# Tuning a minibinder, substitution by substitution

The target is an HTH HARE-type domain-containing protein from Amniota.

Target sequence: MKEMKQRRKKERTWAEAARLVLENYSDAPMTPKQILQVIEAEGLKEMRNGTSPLACLNAMLHSNSRGGDGLFYKLPGRISLFTLK

Starting binder sequence: DLNLGEALFEIYQRMSRRNKRRVKRALRRIKRAAERGELSGEEFFEEVLRALSRYAGKRDRRILRRLYRKYEGFPSGYLYKVMLRFAKEVLSQ

Predicted starting complex, target first:
């Protein structure tokens, strides 16, 4: 149990991290930048060297909000705001 | 590294028994106001830091100023949830 929790935390995906933020820390739809702020503050995802976390998160959110079986809703409008389905 | 709630709890723990009681009294009033919907997440955050700053030592007041600068402007839901958890944890002592 203890070891599995630690491994899961270290190996958490962007989708899992964003879901945790929106489930536990959101009172309104959030931008990718806001979601990332919380991910970083709570250490929900390990950041890999040489990558842009915001670019990765943004790409995942847009990809995972298309169609009926995505995890996230992207609200209509100029500003990209996300929530859980 | 310590997240916001953990850093605040360490500051509380360093206080004298008398000042811990004073902080608890303040947190009860602040938490009640937040639960009534009278405080946004940012306002809750500000009130909690103000209460801690009143009774913290010089070094810890400096830490509290850094925490305020780091976390002001964070999402309201995040600030609210972290402050509520912190207040509950302190009041359970």
């Amino acid at each position: 149990m203890k070891e599995m929790k630690q491994r899961r935390k270290k190996e958490r995906t962007w989708a899992e991290a964003a879901r945790l933020v929106l489930e536990n820390y959101s009172d309104a739809p959030m931008t990718p930048k806001q979601i990332l702020q919380v991910i970083e503050a709570e250490g929900l995802k390990e950041m890999r060297n040489g990558t842009s976390p915001l670019a990765c998160l943004n790409a995942m959110l847009h990809s995972n909000s298309r169609g009926g079986d995505g995890l996230f809703y992207k609200l209509p409008g100029r500003i990209s705001l996300f929530t859980l389905k | 590294d310590l997240n916001l709630g953990e850093a605040l709890f360490e500051i509380y723990q360093r206080m004298s028994r008398r000042n811990k009681r004073r902080v608890k009294r303040a947190l009860r009033r602040i938490k009640r106001a937040a639960e009534r919907g009278e405080l946004s997440g940012e306002e809750f955050f500000e009130e909690v830091l103000r209460a801690l700053s009143r009774y913290a030592g010089k070094r810890d007041r400096r830490i509290l100023r850094r925490l305020y600068r780091k976390y002001e402007g964070f999402p309201s839901g995040y600030l609210y949830k972290v402050m509520l958890r912190f207040a509950k944890e302190v009041l359970s002592q």

Every structure and effect described here is a computer prediction, and none has been confirmed by experiment.

## 1. F74L/Y78F

Binder F74, in a loop, rests against target Q37 and A41. Binder Y78, in helix 5, lies against target Y25, V38 and E42, hydrogen-bonds to E42, and shares a backbone hydrogen bond with Y25. Under F74L/Y78F, the interface is predicted to become far weaker, so the starting design remains the baseline.

The mutant has no reliable bound position. Losing the ring at 74, the hydroxyl at 78, or both could be responsible.

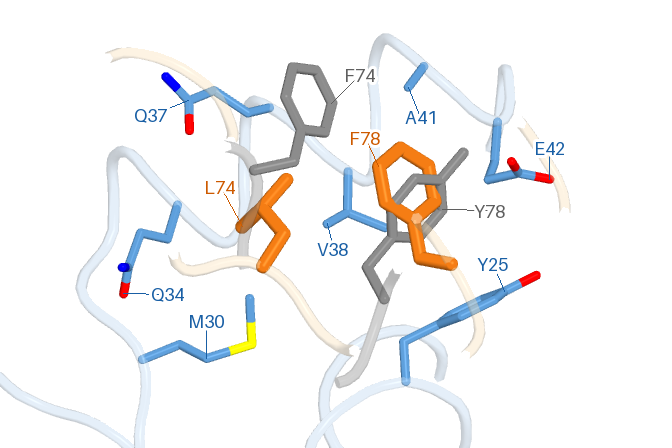
F74L/Y78F near target Y25, Q37, V38, A41 and E42, with old side chains in gray, new ones in orange and target residues in blue. Here and below, any dashes link polar atoms that lie close in one sampled model; only those that persist from model to model count as bonds in the text.

## 2. N3H/Y78S

Binder N3, a loop residue, touches and hydrogen-bonds to target E42, which Y78 also engages. The prediction for N3H/Y78S is much weaker binding than the baseline, and the pair is dropped.

Again the placement is uncertain. Serine has a hydroxyl but lacks the reach and surface of tyrosine, a plausible cause, although N3H may contribute.

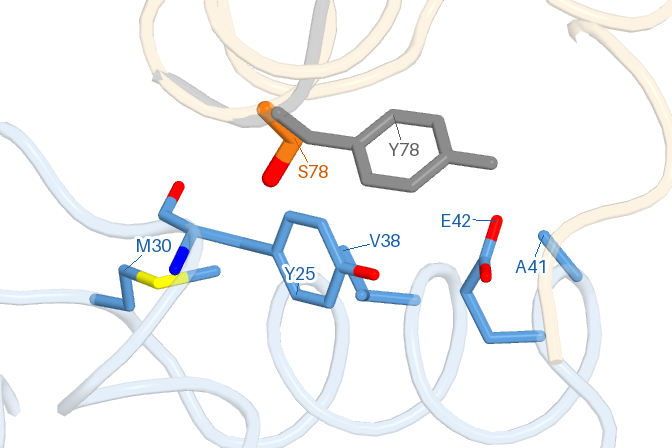
Y78S, laid onto the earlier design's pose, near target Y25, V38 and E42.

## 3. N3T

This mutant changes only N3, with its hydrogen bond to target E42. Its predicted affinity rises above the baseline, and N3T is carried forward.

T3 still leans on E42, but the hydrogen bond is gone, as is one from binder K81 to the backbone of target N24. These contacts do not explain the gain, but they suggest that neither bond is essential.

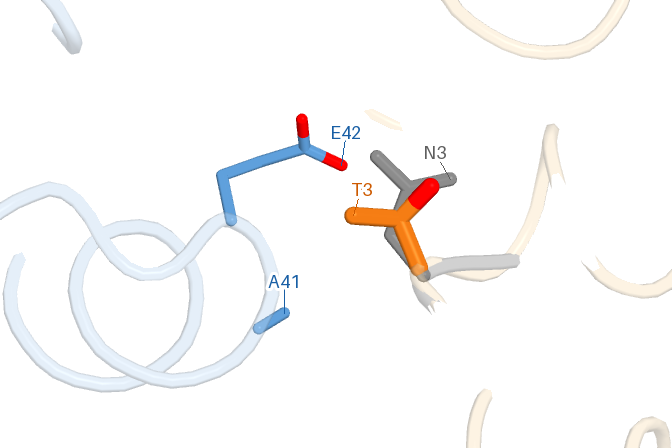
N3T beside target A41 and E42.

## 4. K81Y

Binder K81, in helix 5, lies against target Y25. With K81Y, the modelled interface becomes weaker, and the baseline keeps its lysine.

Y81 also meets Y25. Two aromatic rings can pair well, but the contact partner is unchanged and offers no clear reason for the decline.

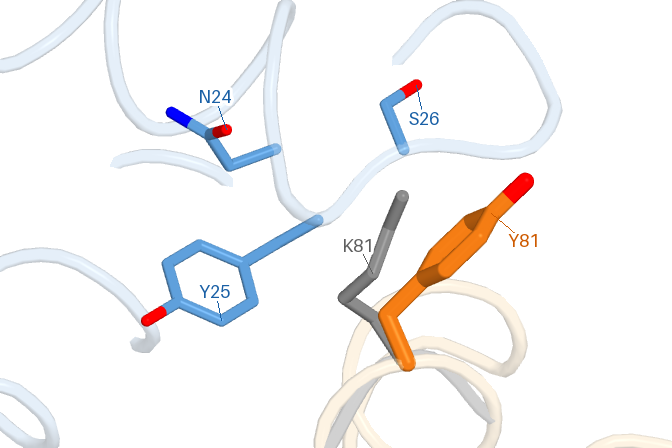
K81Y near target N24, Y25 and S26, with the old binder laid onto the new pose.

## 5. Y78K

Y78K replaces the binder tyrosine that spans target Y25, V38 and E42. Binding is predicted to fall far below the baseline, and the substitution is discarded.

No dependable complex emerges. Lysine could in principle pair with E42, but it offers no flat ring to Y25 and V38. Together with the phenylalanine and serine mutants, this suggests that the site favors ring and hydroxyl together.

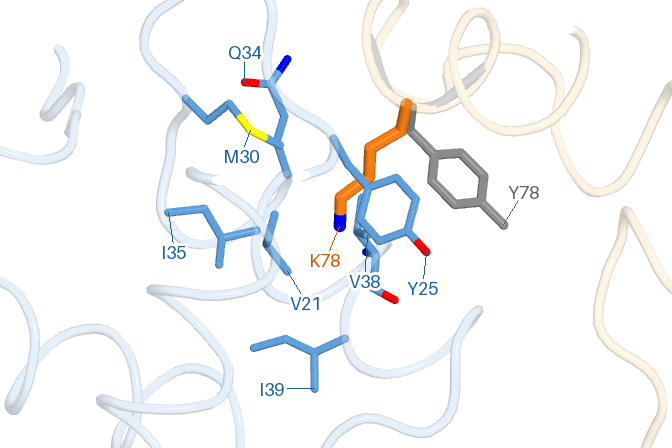
Y78K, laid onto the earlier design's pose, near target Y25, M30, Q34 and V38.

## 6. D1S/F86L

Binder D1 is at the N-terminus and F86 is in helix 5; neither makes a lasting contact with the target. The D1S/F86L mutant's computed affinity climbs above the baseline, and both substitutions join N3T.

S1 and L86 make no lasting contact either. The benefit may be indirect, through the binder's charge or internal packing, and cannot be assigned to either one.

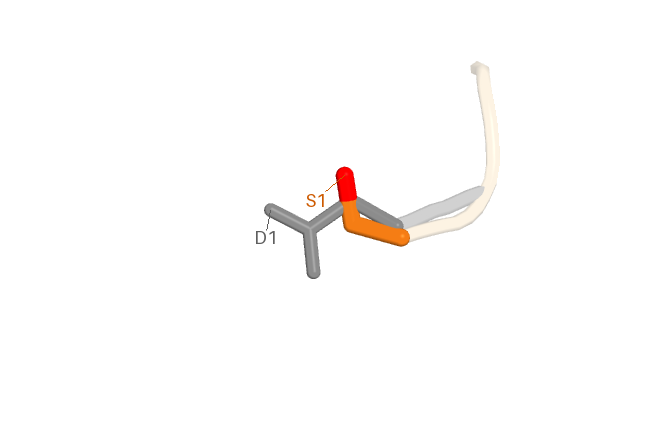
D1S, with no target residue close enough to be drawn.

## 7. Y71W/F74L

Binder Y71, in helix 4, grazes target A41, while F74 now rests on Q37 alone. Under Y71W/F74L, the interface is expected to become far weaker, so the baseline stands.

W71 reaches target E40 and A41, L74 touches Q37 and A41, and Y78 gains contact with A41. However, two hydrogen bonds disappear: from the binder's G77 backbone to target D27, and from binder R85 to target Y25. The extra packing may shift the binder at the expense of these polar anchors.

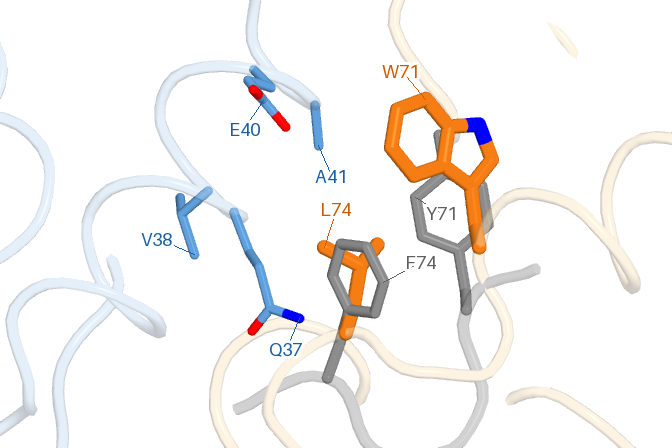
Y71W/F74L near target Q37, V38, E40 and A41.

## 8. K81Y/V82S

In helix 5, binder K81 contacts target Y25, and its neighbor V82 brushes Y25 and E42. The prediction for K81Y/V82S is stronger binding, making this mutant the new baseline.

Y81 sits against Y25, and S82 only skims that residue. Since K81Y alone was unfavorable, the smaller serine may give the tyrosine or the helix room to settle. However, V82S is not tested alone, and D1S/F86L has also entered the background since mutant 4.

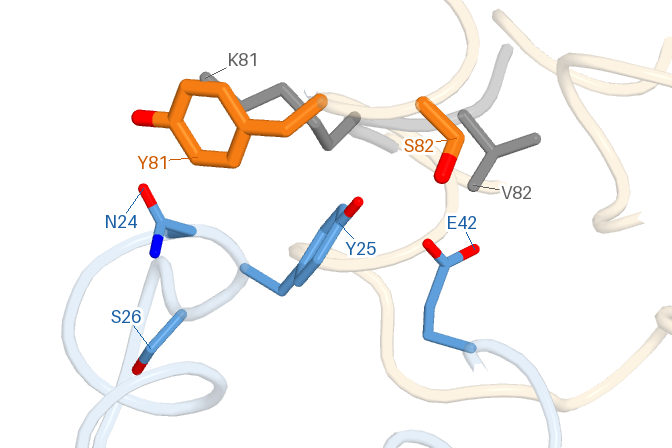
K81Y/V82S near target N24, Y25, S26 and E42.

## 9. F74S

Binder F74 lays its ring against target Q37. With F74S, predicted affinity sinks far below the baseline, and phenylalanine stays.

The binder no longer finds a convincing position. This single substitution shows that position 74 matters in the models, probably because a broad nonpolar side chain covers the target helix in a way serine cannot.

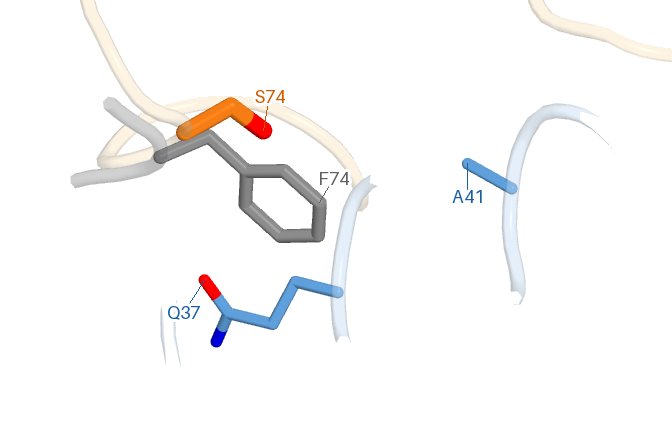
F74S near target Q37 and A41.

## 10. F74H/R85T

Besides F74 and its contact with target Q37, this mutant changes binder R85 in helix 5, which touches target M1 and hydrogen-bonds to the N24 backbone. Under F74H/R85T, the modelled interface becomes far weaker, and neither substitution is kept.

The docking is too uncertain to read contacts from. Histidine is smaller and more polar than phenylalanine, and threonine lacks arginine's reach, so either could be costly.

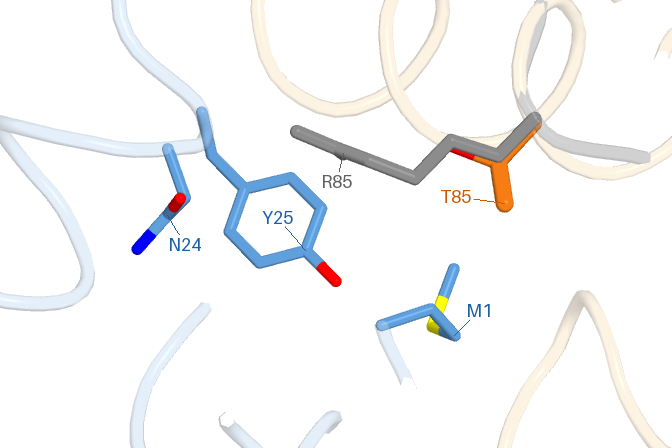
R85T, laid onto the earlier design's pose, near target M1, N24 and Y25.

## 11. G77E

Binder G77, near the start of helix 5, hydrogen-bonds through its backbone to target D27. G77E is predicted to weaken binding greatly, leaving the baseline unchanged.

The mutant has no well-defined binding mode. Glutamate adds bulk where the backbone approaches the target closely and puts a negative charge near D27, so crowding and repulsion are both likely.

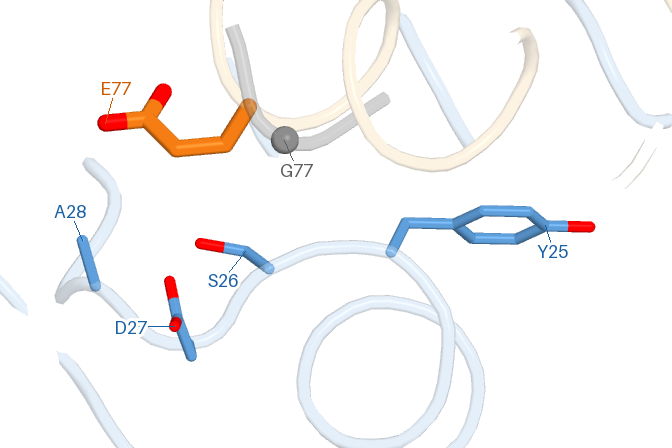
G77E near target Y25, S26, D27 and A28.

## 12. E6D/Y71W

Binder E6, in helix 1, lies against target K5 and forms a salt bridge with it, while Y71 lightly touches target A41. The E6D/Y71W mutant's expected affinity drops far below the baseline, and it is set aside.

Its placement is unreliable. Aspartate keeps the charge but may be too short for the salt bridge. Tryptophan at 71 has now appeared in two much weaker mutants, though never on its own.

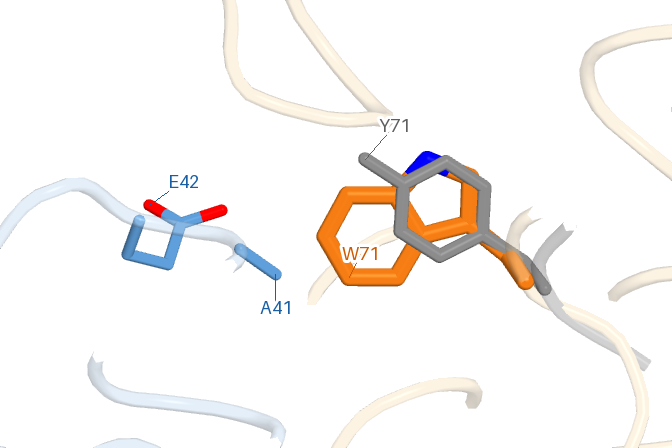
Y71W, laid onto the earlier design's pose, near target A41 and E42.

## 13. Y81K/L91I

Binder Y81 rests on target Y25, whereas L91, further along helix 5, has no persistent target contact. Under Y81K/L91I, the interface is predicted to become weaker, so neither is adopted.

K81 still meets Y25, and I91 likewise makes no lasting contact. The result fits a preference for tyrosine when serine occupies 82, but the β-branched isoleucine could also disturb the helix.

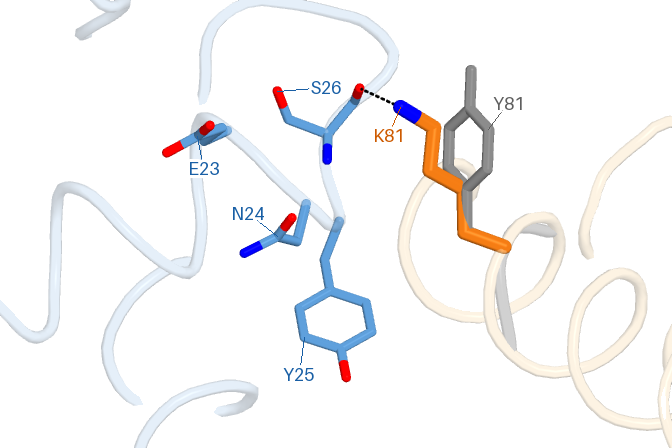
Y81K near target E23, N24, Y25 and S26.

## 14. F74V

F74V again changes the binder ring that covers target Q37. The computed outcome is much weaker binding than the baseline, and the substitution is dropped.

No trustworthy arrangement of the two chains results. Valine is nonpolar yet fares poorly, as serine does, so size and shape seem to matter as well as hydrophobicity.

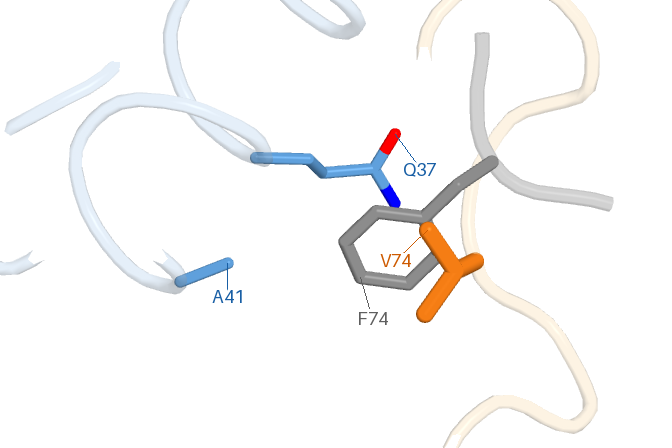
F74V near target Q37 and A41.

## 15. F74Y/R85P

Binder F74 contacts target Q37, and R85 reaches target M1 and the N24 backbone. Predicted affinity for F74Y/R85P falls far below the baseline, which is retained.

The bound position is again unresolved. Proline removes the arginine side chain and tends to break helices, which could suffice as an explanation. This mutant therefore says little about tyrosine at 74.

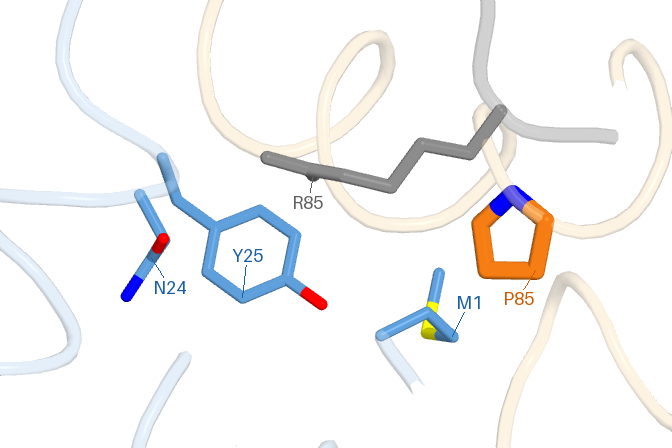
R85P, laid onto the earlier design's pose, near target M1, N24 and Y25.

## 16. T3K

Binder T3 leans on target E42. With T3K, the modelled interface becomes weaker, and threonine stays.

K3 touches E42 but forms no salt bridge, despite the opposite charges. A compact side chain may suit this loop better than a long, flexible one.

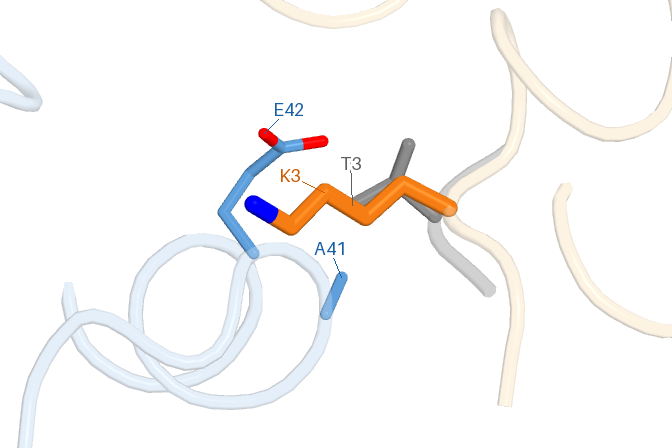
T3K beside target A41 and E42.

## What this target wants from a binder

The best design is mutant 8, carrying D1S/N3T/K81Y/V82S/F86L. It is predicted to bind far better than the starting design, and its interface is modelled with confidence.

Final binder sequence: SLTLGEALFEIYQRMSRRNKRRVKRALRRIKRAAERGELSGEEFFEEVLRALSRYAGKRDRRILRRLYRKYEGFPSGYLYYSMLRLAKEVLSQ

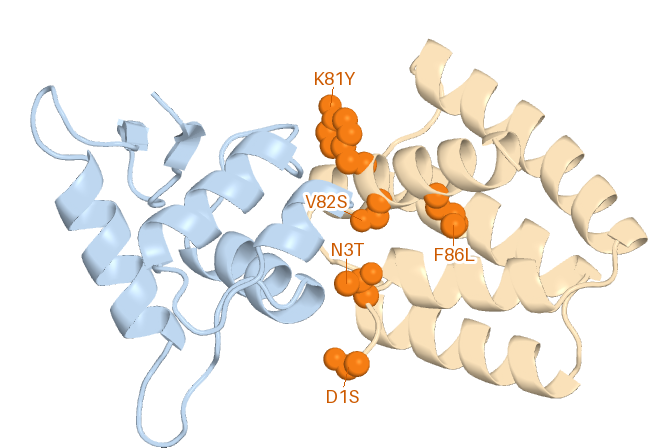
The final complex, with the target in pale blue, the binder in pale orange and the side chains that differ from the start as orange spheres.

The predictions favor keeping binder positions 74 to 78 intact. They call for phenylalanine at 74 against target Q37, glycine at 77 with its backbone bonded to D27, and tyrosine at 78 spanning Y25, V38 and E42. Binder P75, against target M30, Q34 and V38, and S76, hydrogen-bonded to D27, complete this core but are never varied.

Around the core, the models favor a compact threonine at 3 beside target E42, and tyrosine at 81 against Y25 when paired with serine at 82. Long charged side chains at binder E6 and R85 reach target K5 and the N24 backbone, respectively, and appear worth keeping, although neither is changed alone. D1S/F86L helps as a pair without steady target contact.

The predictions argue against small side chains at 74, a negative charge at 77, loss of the tyrosine at 78 and lysine at 3. Tryptophan at 71 and proline at 85 also look risky, though the evidence comes only from double mutants.